A binder at this site has to cover a small nonpolar patch of leucine, tyrosine and proline while accommodating the lysines, arginines and exposed backbone around it. The target is a DUF3489 domain-containing protein from Rhodospirillales, and the binder is a nanobody, numbered sequentially along its chain. Structures and effects on binding alike are computed estimates, not measurements.

Target sequence: MAKATKKTSTNKSAARPKPAQKAGKQPTKAHPDKKSAQVLQLLRRPQGATISELSIATTWQPHSVRGFLSGTVKKRYGLKLTGEVVDGTRHYRVPA

Starting nanobody: EVQLVESGGGLVQAGGSLRLSCVASGITGGLELMAWYRQPPGNERDWVATIYRDNTNYADSVKGRFTVSRDNAKNTLYLQMNSLEPEDTATYYCWDAFRNIWGQGTLVTVSS

Each mutant is made from, and compared with, the working design, meaning the best so far. Substitutions are always in the nanobody.

## Mutant 1: positions 57 and 98

Asn57 to Ser in CDR2 is paired with Phe98 to Leu in CDR3. Asn57 only grazes target Lys75 through Gly78, while Phe98 packs against target Leu40, Arg44 and Leu79 and hydrogen-bonds through its backbone to Gln41. Predicted binding drops sharply, and no reliable pose emerges. Leucine may cover too little of the patch, but the two effects cannot be separated.

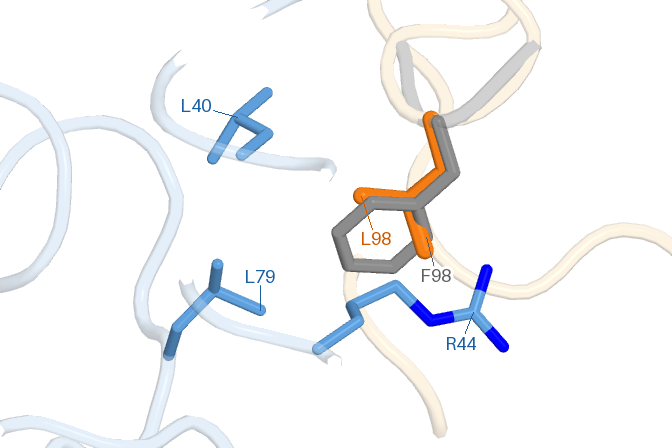
Phe98 to Leu, overlaid on the earlier pose, with the old side chain gray, the new one orange and target Leu40, Arg44 and Leu79 blue. Only one of the repeated predictions is pictured each time, with dashes for its possible hydrogen bonds; some don't hold up in repeat predictions, and the text doesn't count them.

## Mutant 2: position 33

Leu33 to Ile alters a CDR1 residue resting on target Tyr77 and Leu79. Incorporating it is expected to reduce affinity greatly, leaving the nanobody's placement uncertain. The two side chains are isomers, so the position seems sensitive to shape as well as hydrophobicity.

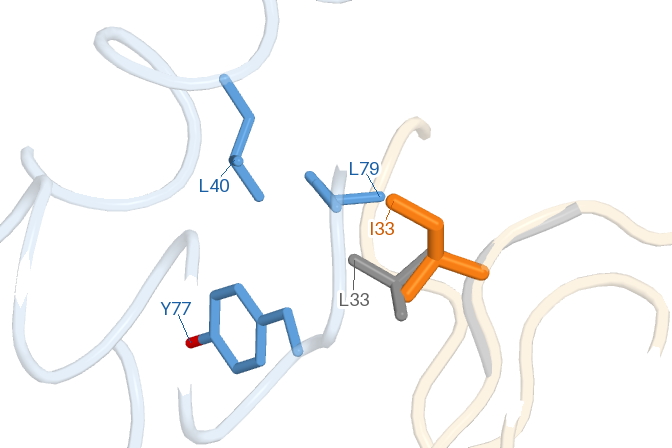
Leu33 to Ile, overlaid on the earlier pose near target Leu40, Tyr77 and Leu79.

## Mutant 3: positions 50 and 53

Thr50 to Trp and Arg53 to Ala both fall in CDR2. Thr50 hydrogen-bonds to the backbone of target Arg76 and packs on Tyr77, and Arg53 bonds to the backbone of target Ala96. Predicted affinity turns out far lower, with no dependable complex. An indole may not fit in threonine's space, and alanine's side chain cannot hydrogen-bond.

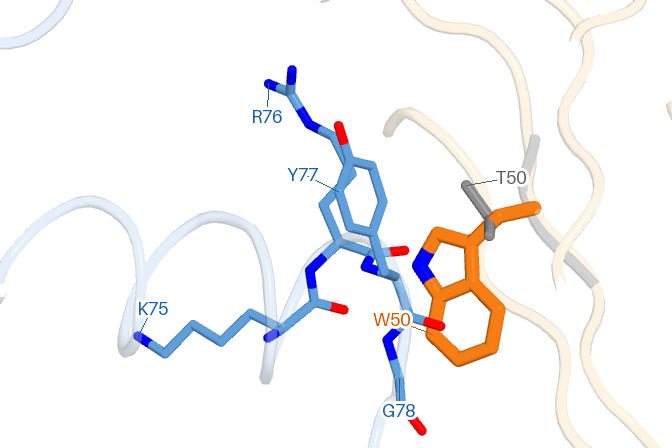
Thr50 to Trp, overlaid on the earlier pose beside target Lys75 through Gly78.

## Mutant 4: positions 33 and 98

Leu33 to Gln and Phe98 to Glu replace two residues that share target Leu79, with Leu33 also touching Tyr77 and Phe98 touching Leu40 and Arg44. The computed effect is strongly unfavorable for binding, and the pose is unresolved. Burying polar groups against these leucines probably costs more than any attraction to Arg44 returns.

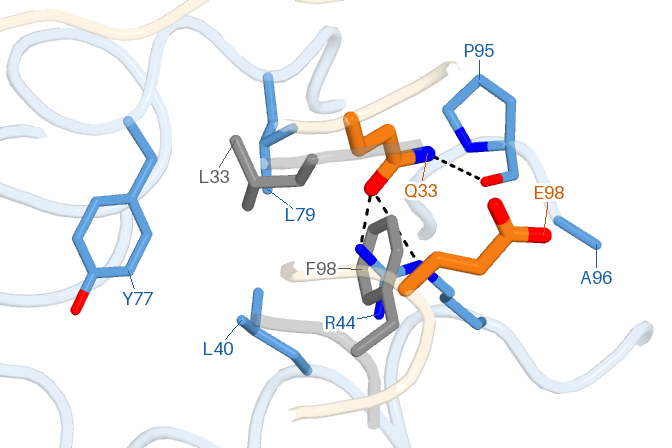
Leu33 to Gln and Phe98 to Glu, with target Leu40, Arg44, Tyr77 and Leu79.

## Mutant 5: positions 53 and 98

Arg53 to Leu removes the side chain that reaches target Ala96, and Phe98 to Tyr adds a hydroxyl to the ring lying on target Leu40, Arg44 and Leu79. The model says the pair greatly weakens the interface, and it cannot place the nanobody with confidence. The hydroxyl may lack room or a partner, though Leu53 could equally be responsible.

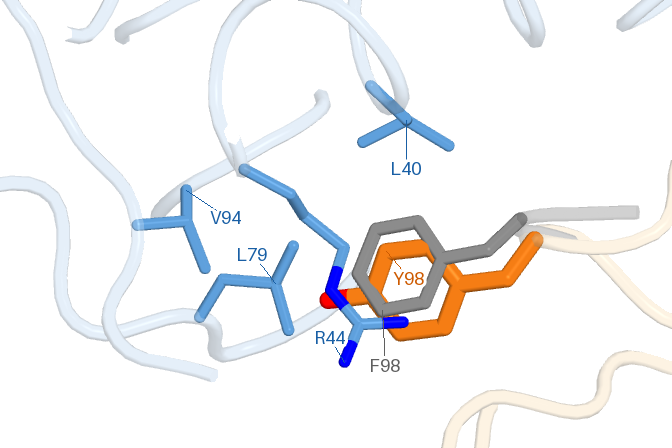
Phe98 to Tyr, with target Leu40, Arg44, Leu79 and Val94.

## Mutant 6: positions 52 and 98

Tyr52 to Phe in CDR2 accompanies Phe98 to Glu. Both original rings lean on target Leu79, and Phe98 also covers Leu40 and Arg44. Modelled binding falls steeply, without a trustworthy pose. Position 52 keeps its ring, so the carboxylate at 98 is the likelier cause, although it is not tested alone.

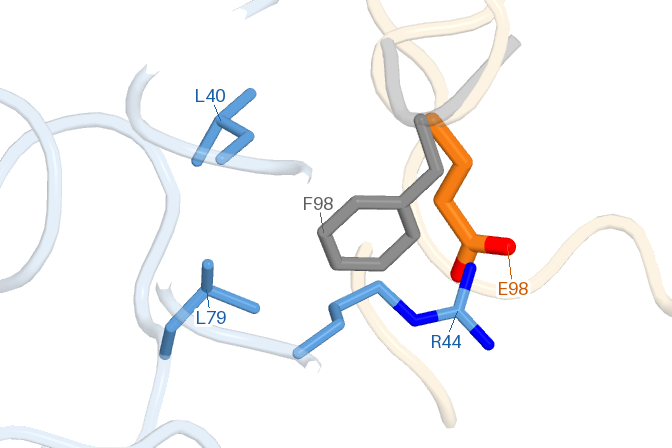
Phe98 to Glu, overlaid on the earlier pose among target Leu40, Arg44 and Leu79.

## Mutant 7: positions 53 and 98

Arg53 to Gly and Phe98 to Asp change the contact with target Ala96 and the one with target Leu40, Arg44 and Leu79. Together they are predicted to cut affinity severely, and no clear binding mode remains. Aspartate offers little nonpolar surface, and glycine may also loosen CDR2.

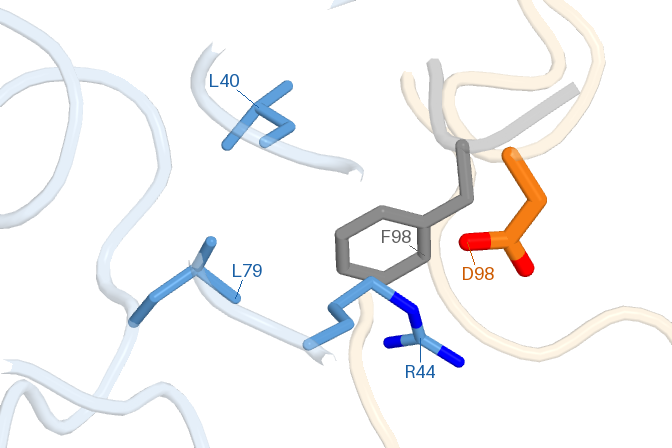
Phe98 to Asp, with target Leu40, Arg44 and Leu79.

## Mutant 8: position 98

Phe98 to Lys, on its own, replaces the ring packed on target Leu40, Arg44 and Leu79. Computed affinity comes out much lower, and the docking is uncertain. This isolates position 98: a flexible cation is probably a poor cover for two leucines, especially beside a positive arginine.

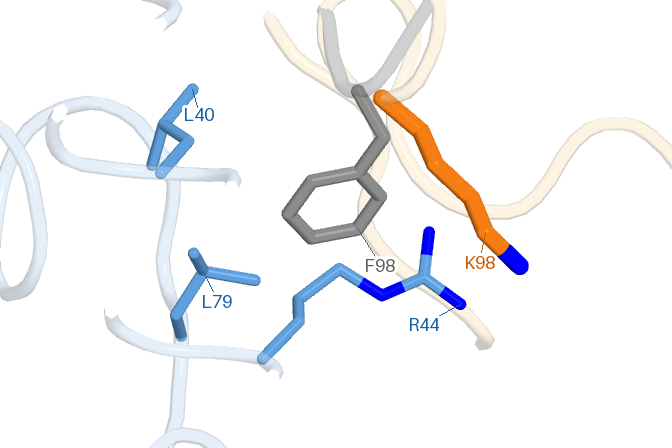
Phe98 to Lys, overlaid on the earlier pose among target Leu40, Arg44 and Leu79.

## Mutant 9: position 50

Thr50 to His puts an imidazole where threonine meets target Tyr77 and the Arg76 backbone. The predicted effect on binding is highly unfavorable, with no credible pose. Histidine can still hydrogen-bond, so its bulk or geometry is the likely difficulty.

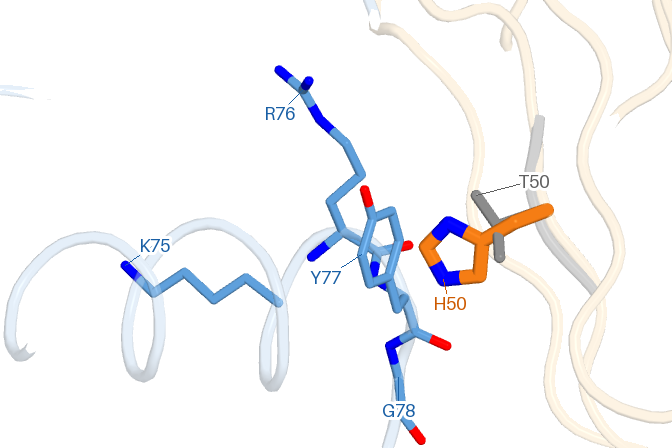
Thr50 to His, overlaid on the earlier pose beside target Lys75 through Gly78.

## Mutant 10: positions 52 and 95

Tyr52 to Asp comes with Trp95 to Ser in CDR3. Tyr52 rests on target Leu79, and Trp95 spans target Pro32 and Tyr77. According to the model, the interface is much weaker and its arrangement unclear. Losing two aromatic rings presumably uncovers much of the nonpolar patch, though each one's share is unknown.

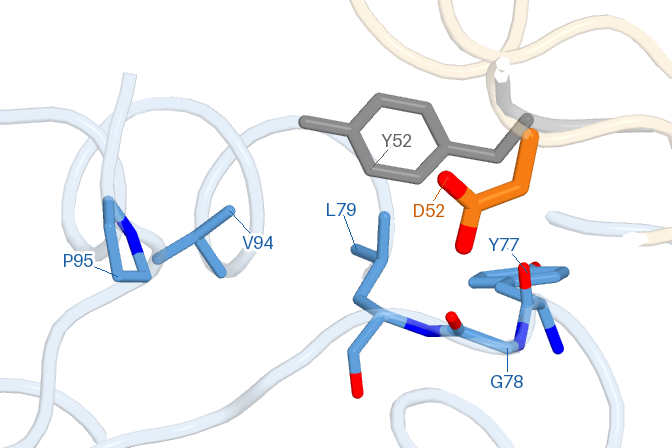
Tyr52 to Asp, overlaid on the earlier pose near target Tyr77, Gly78 and Leu79.

## Mutant 11: position 50

Thr50 to Leu exchanges the small polar residue against target Arg76 and Tyr77 for a larger nonpolar one. Predicted binding drops heavily, and the complex is poorly defined. Leucine cannot make threonine's side-chain hydrogen bond, but the trait it shares with tryptophan and histidine is greater size, which suggests a cramped position.

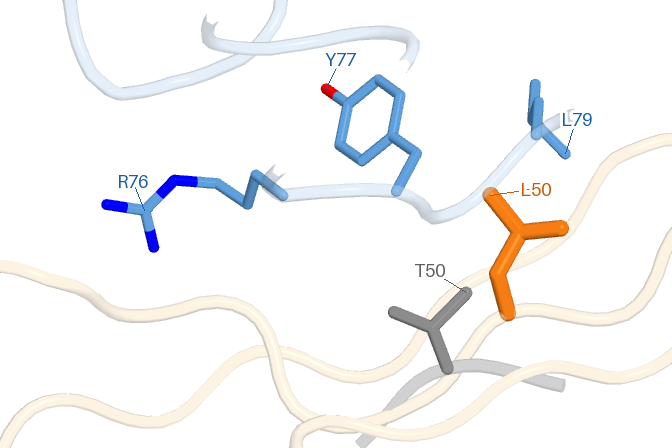
Thr50 to Leu, with target Arg76, Tyr77 and Leu79.

## Mutant 12: positions 33 and 97

Leu33 to Ala shortens the contact with target Tyr77 and Leu79, and Ala97 to Gly trims a CDR3 residue that just brushes target Ala37 and Leu40. These substitutions are expected to lower affinity substantially, and no convincing pose is found. Alanine may leave a gap, while glycine may make CDR3 too flexible.

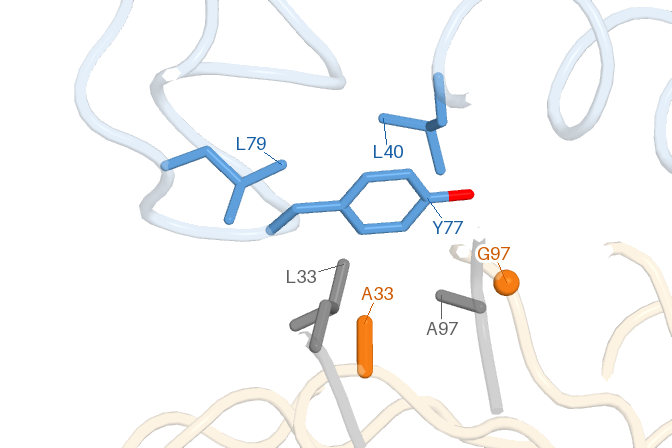
Leu33 to Ala and Ala97 to Gly, with target Leu40, Tyr77 and Leu79.

## Mutant 13: positions 52 and 100

Tyr52 to His is combined with Asn100 to Tyr in CDR3. Tyr52 packs on target Leu79, and Asn100 on target Ala37. Predicted affinity turns out higher, and this mutant becomes the working design, carrying both substitutions forward.

His52 keeps the Leu79 contact. Tyr100 retains Ala37, adds packing on target Asp33 and Lys34, and hydrogen-bonds to the Pro32 backbone. That longer reach is a plausible source of the gain, but neither substitution is tested alone.

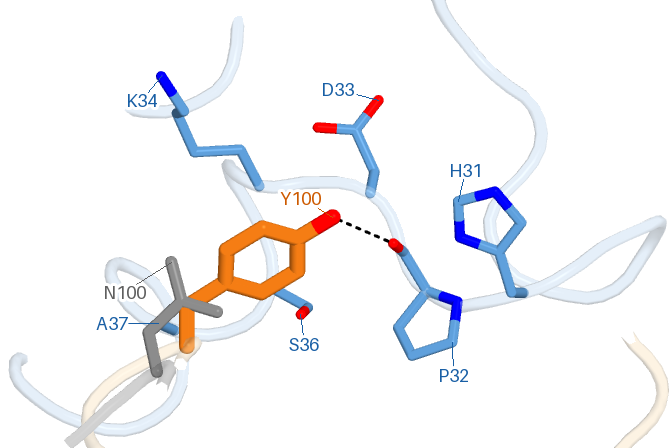
Asn100 to Tyr, with target Pro32, Asp33, Lys34 and Ala37.

## Mutant 14: position 57

Asn57 to Asp places a negative charge on a residue that skims target Lys75 through Gly78. The computed effect is unfavorable for binding. Asp57 only brushes Lys75 and Arg76, forming no salt bridge, and the nanobody's Asn55 loses its hydrogen bond to the target Gly78 backbone. This stretch may offer mainly backbone carbonyls, which suit an amide donor better than a carboxylate.

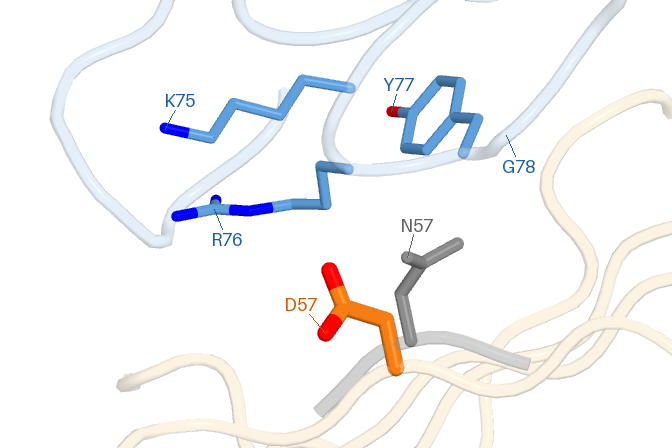
Asn57 to Asp, beside target Lys75 through Gly78.

## Mutant 15: position 53

Arg53 to Tyr replaces the residue hydrogen-bonded to the backbone of target Ala96, at the chain's end. The model says this weakens the interface. Tyr53 makes only glancing contact with Ala96, so the ring apparently gives up the bond without adding useful packing.

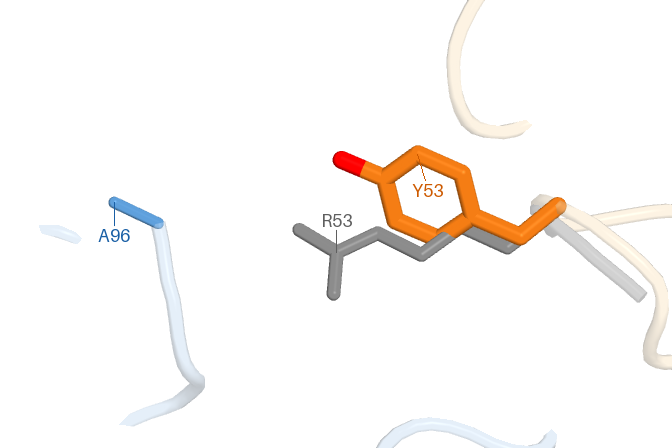
Arg53 to Tyr, near target Ala96.

## Mutant 16: position 33

Leu33 to Val removes one carbon from the side chain on target Tyr77 and Leu79. Predicted binding rises sharply, and Val33 joins His52 and Tyr100 in the working design.

Val33 keeps both contacts, and the changes appear elsewhere. Thr50 now packs on target Arg76, and Asn57 hydrogen-bonds to the backbones of target Lys75 and Arg76. Arg53 loses its bond to target Ala96, and Tyr100 its packing on target Ala37. A shorter side chain may let CDR2 settle closer. Branching alone is an unlikely explanation, since isoleucine branches the same way and fares badly, albeit in the starting design.

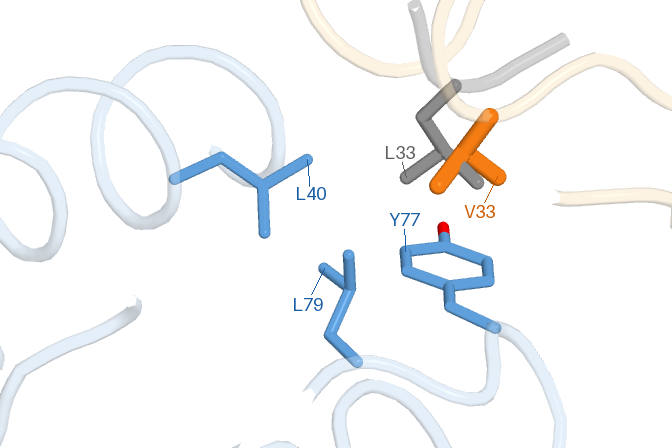
Leu33 to Val, with target Leu40, Tyr77 and Leu79.

## Mutant 17: position 100

Tyr100 to Glu replaces a ring that lies along target Pro32, Asp33 and Lys34 and bonds to the Pro32 backbone. Incorporating it is predicted to reduce affinity drastically, leaving no reliable pose. Glutamate lacks both the flat surface and the hydrogen-bond donor, and Asp33 may repel it despite the nearby lysine.

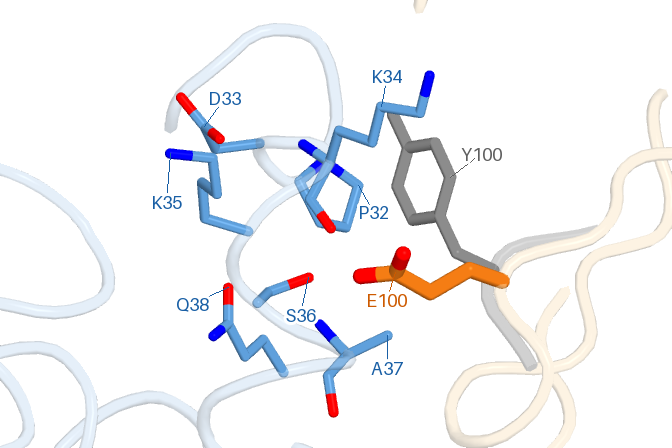
Tyr100 to Glu, overlaid on the earlier pose along target Pro32 through Gln38.

## Mutant 18: positions 98 and 100

Phe98 to Trp enlarges the ring on target Leu40, Arg44 and Leu79, while Tyr100 to Phe removes the hydroxyl from the residue bonded to target Pro32. Modelled affinity ends up far lower, and the placement is doubtful. Crowding at 98 or a lost bond at 100 could be responsible; simply keeping both aromatic is not enough.

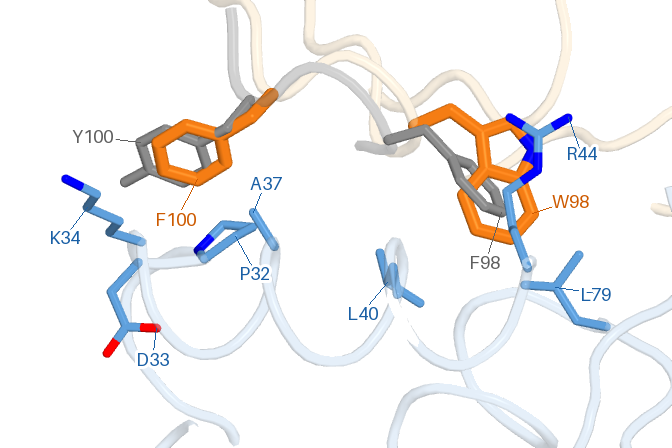
Phe98 to Trp and Tyr100 to Phe, with target Pro32, Asp33, Lys34, Leu40, Arg44 and Leu79.

## Mutant 19: positions 50 and 98

Thr50 to Leu and Phe98 to Leu alter the packing on target Arg76 and Tyr77 and on target Leu40, Arg44 and Leu79, respectively. The predicted effect is very unfavorable for binding.

Leu50 touches only Tyr77. Leu98 keeps Leu40 and the backbone bond to target Gln41, but misses Arg44 and Leu79. The nanobody's Val33 and Ala97 both lose Tyr77, although Arg53 regains its bond to target Ala96. The central packing seems to loosen, and the blame cannot be divided between the substitutions.

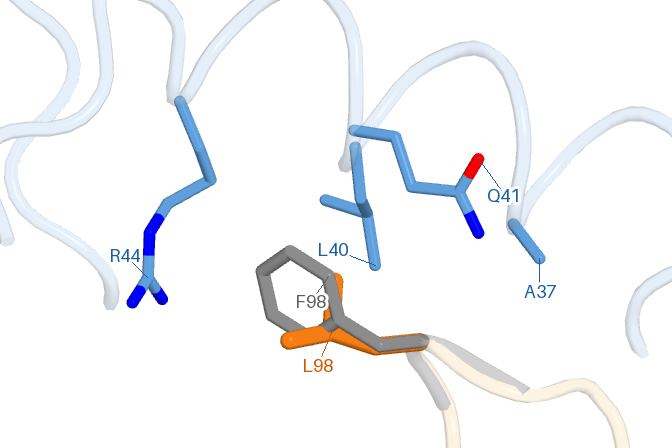
Phe98 to Leu, with the earlier binder overlaid on the new pose near target Ala37, Leu40, Gln41 and Arg44.

## The resulting design

The best design overall is mutant 16, which differs from the start by Leu33 to Val, Tyr52 to His and Asn100 to Tyr. It is predicted to bind far better, with a confidently modelled interface.

Final nanobody: EVQLVESGGGLVQAGGSLRLSCVASGITGGLEVMAWYRQPPGNERDWVATIHRDNTNYADSVKGRFTVSRDNAKNTLYLQMNSLEPEDTATYYCWDAFRYIWGQGTLVTVSS

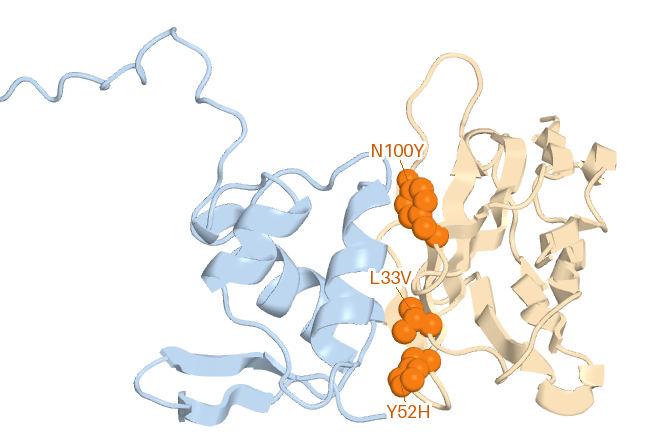
The whole final complex, with the target pale blue, the nanobody pale orange and the substituted side chains as orange spheres.

## What the target wants

The predictions favor closely fitted cover for target Leu40, Tyr77 and Leu79. Phe98 supplies a plain aromatic ring, Val33 a compact nonpolar group and Thr50 a small side chain, supported by His52, Trp95 and Ala97.

At the edges, they favor hydrogen bonds to target backbone, from the Asn57 amide to Lys75 and Arg76 and from Tyr100 to Pro32. The bond from Arg53 to target Ala96 appears dispensable once CDR2 gains other contacts. The design also has a salt bridge from Glu32 to target Arg44, and framework packing from Tyr37, Arg45 and Trp102 around target His31 and from Trp47 on target Arg76, none of which is varied here.

The predictions argue against bulk at 50, charge at 98, and carboxylates at 57 or 100, however basic the surrounding target looks. Every mutant that replaces Phe98 fares far worse, though only lysine is tested alone. At 33, even similar hydrophobic residues are not interchangeable.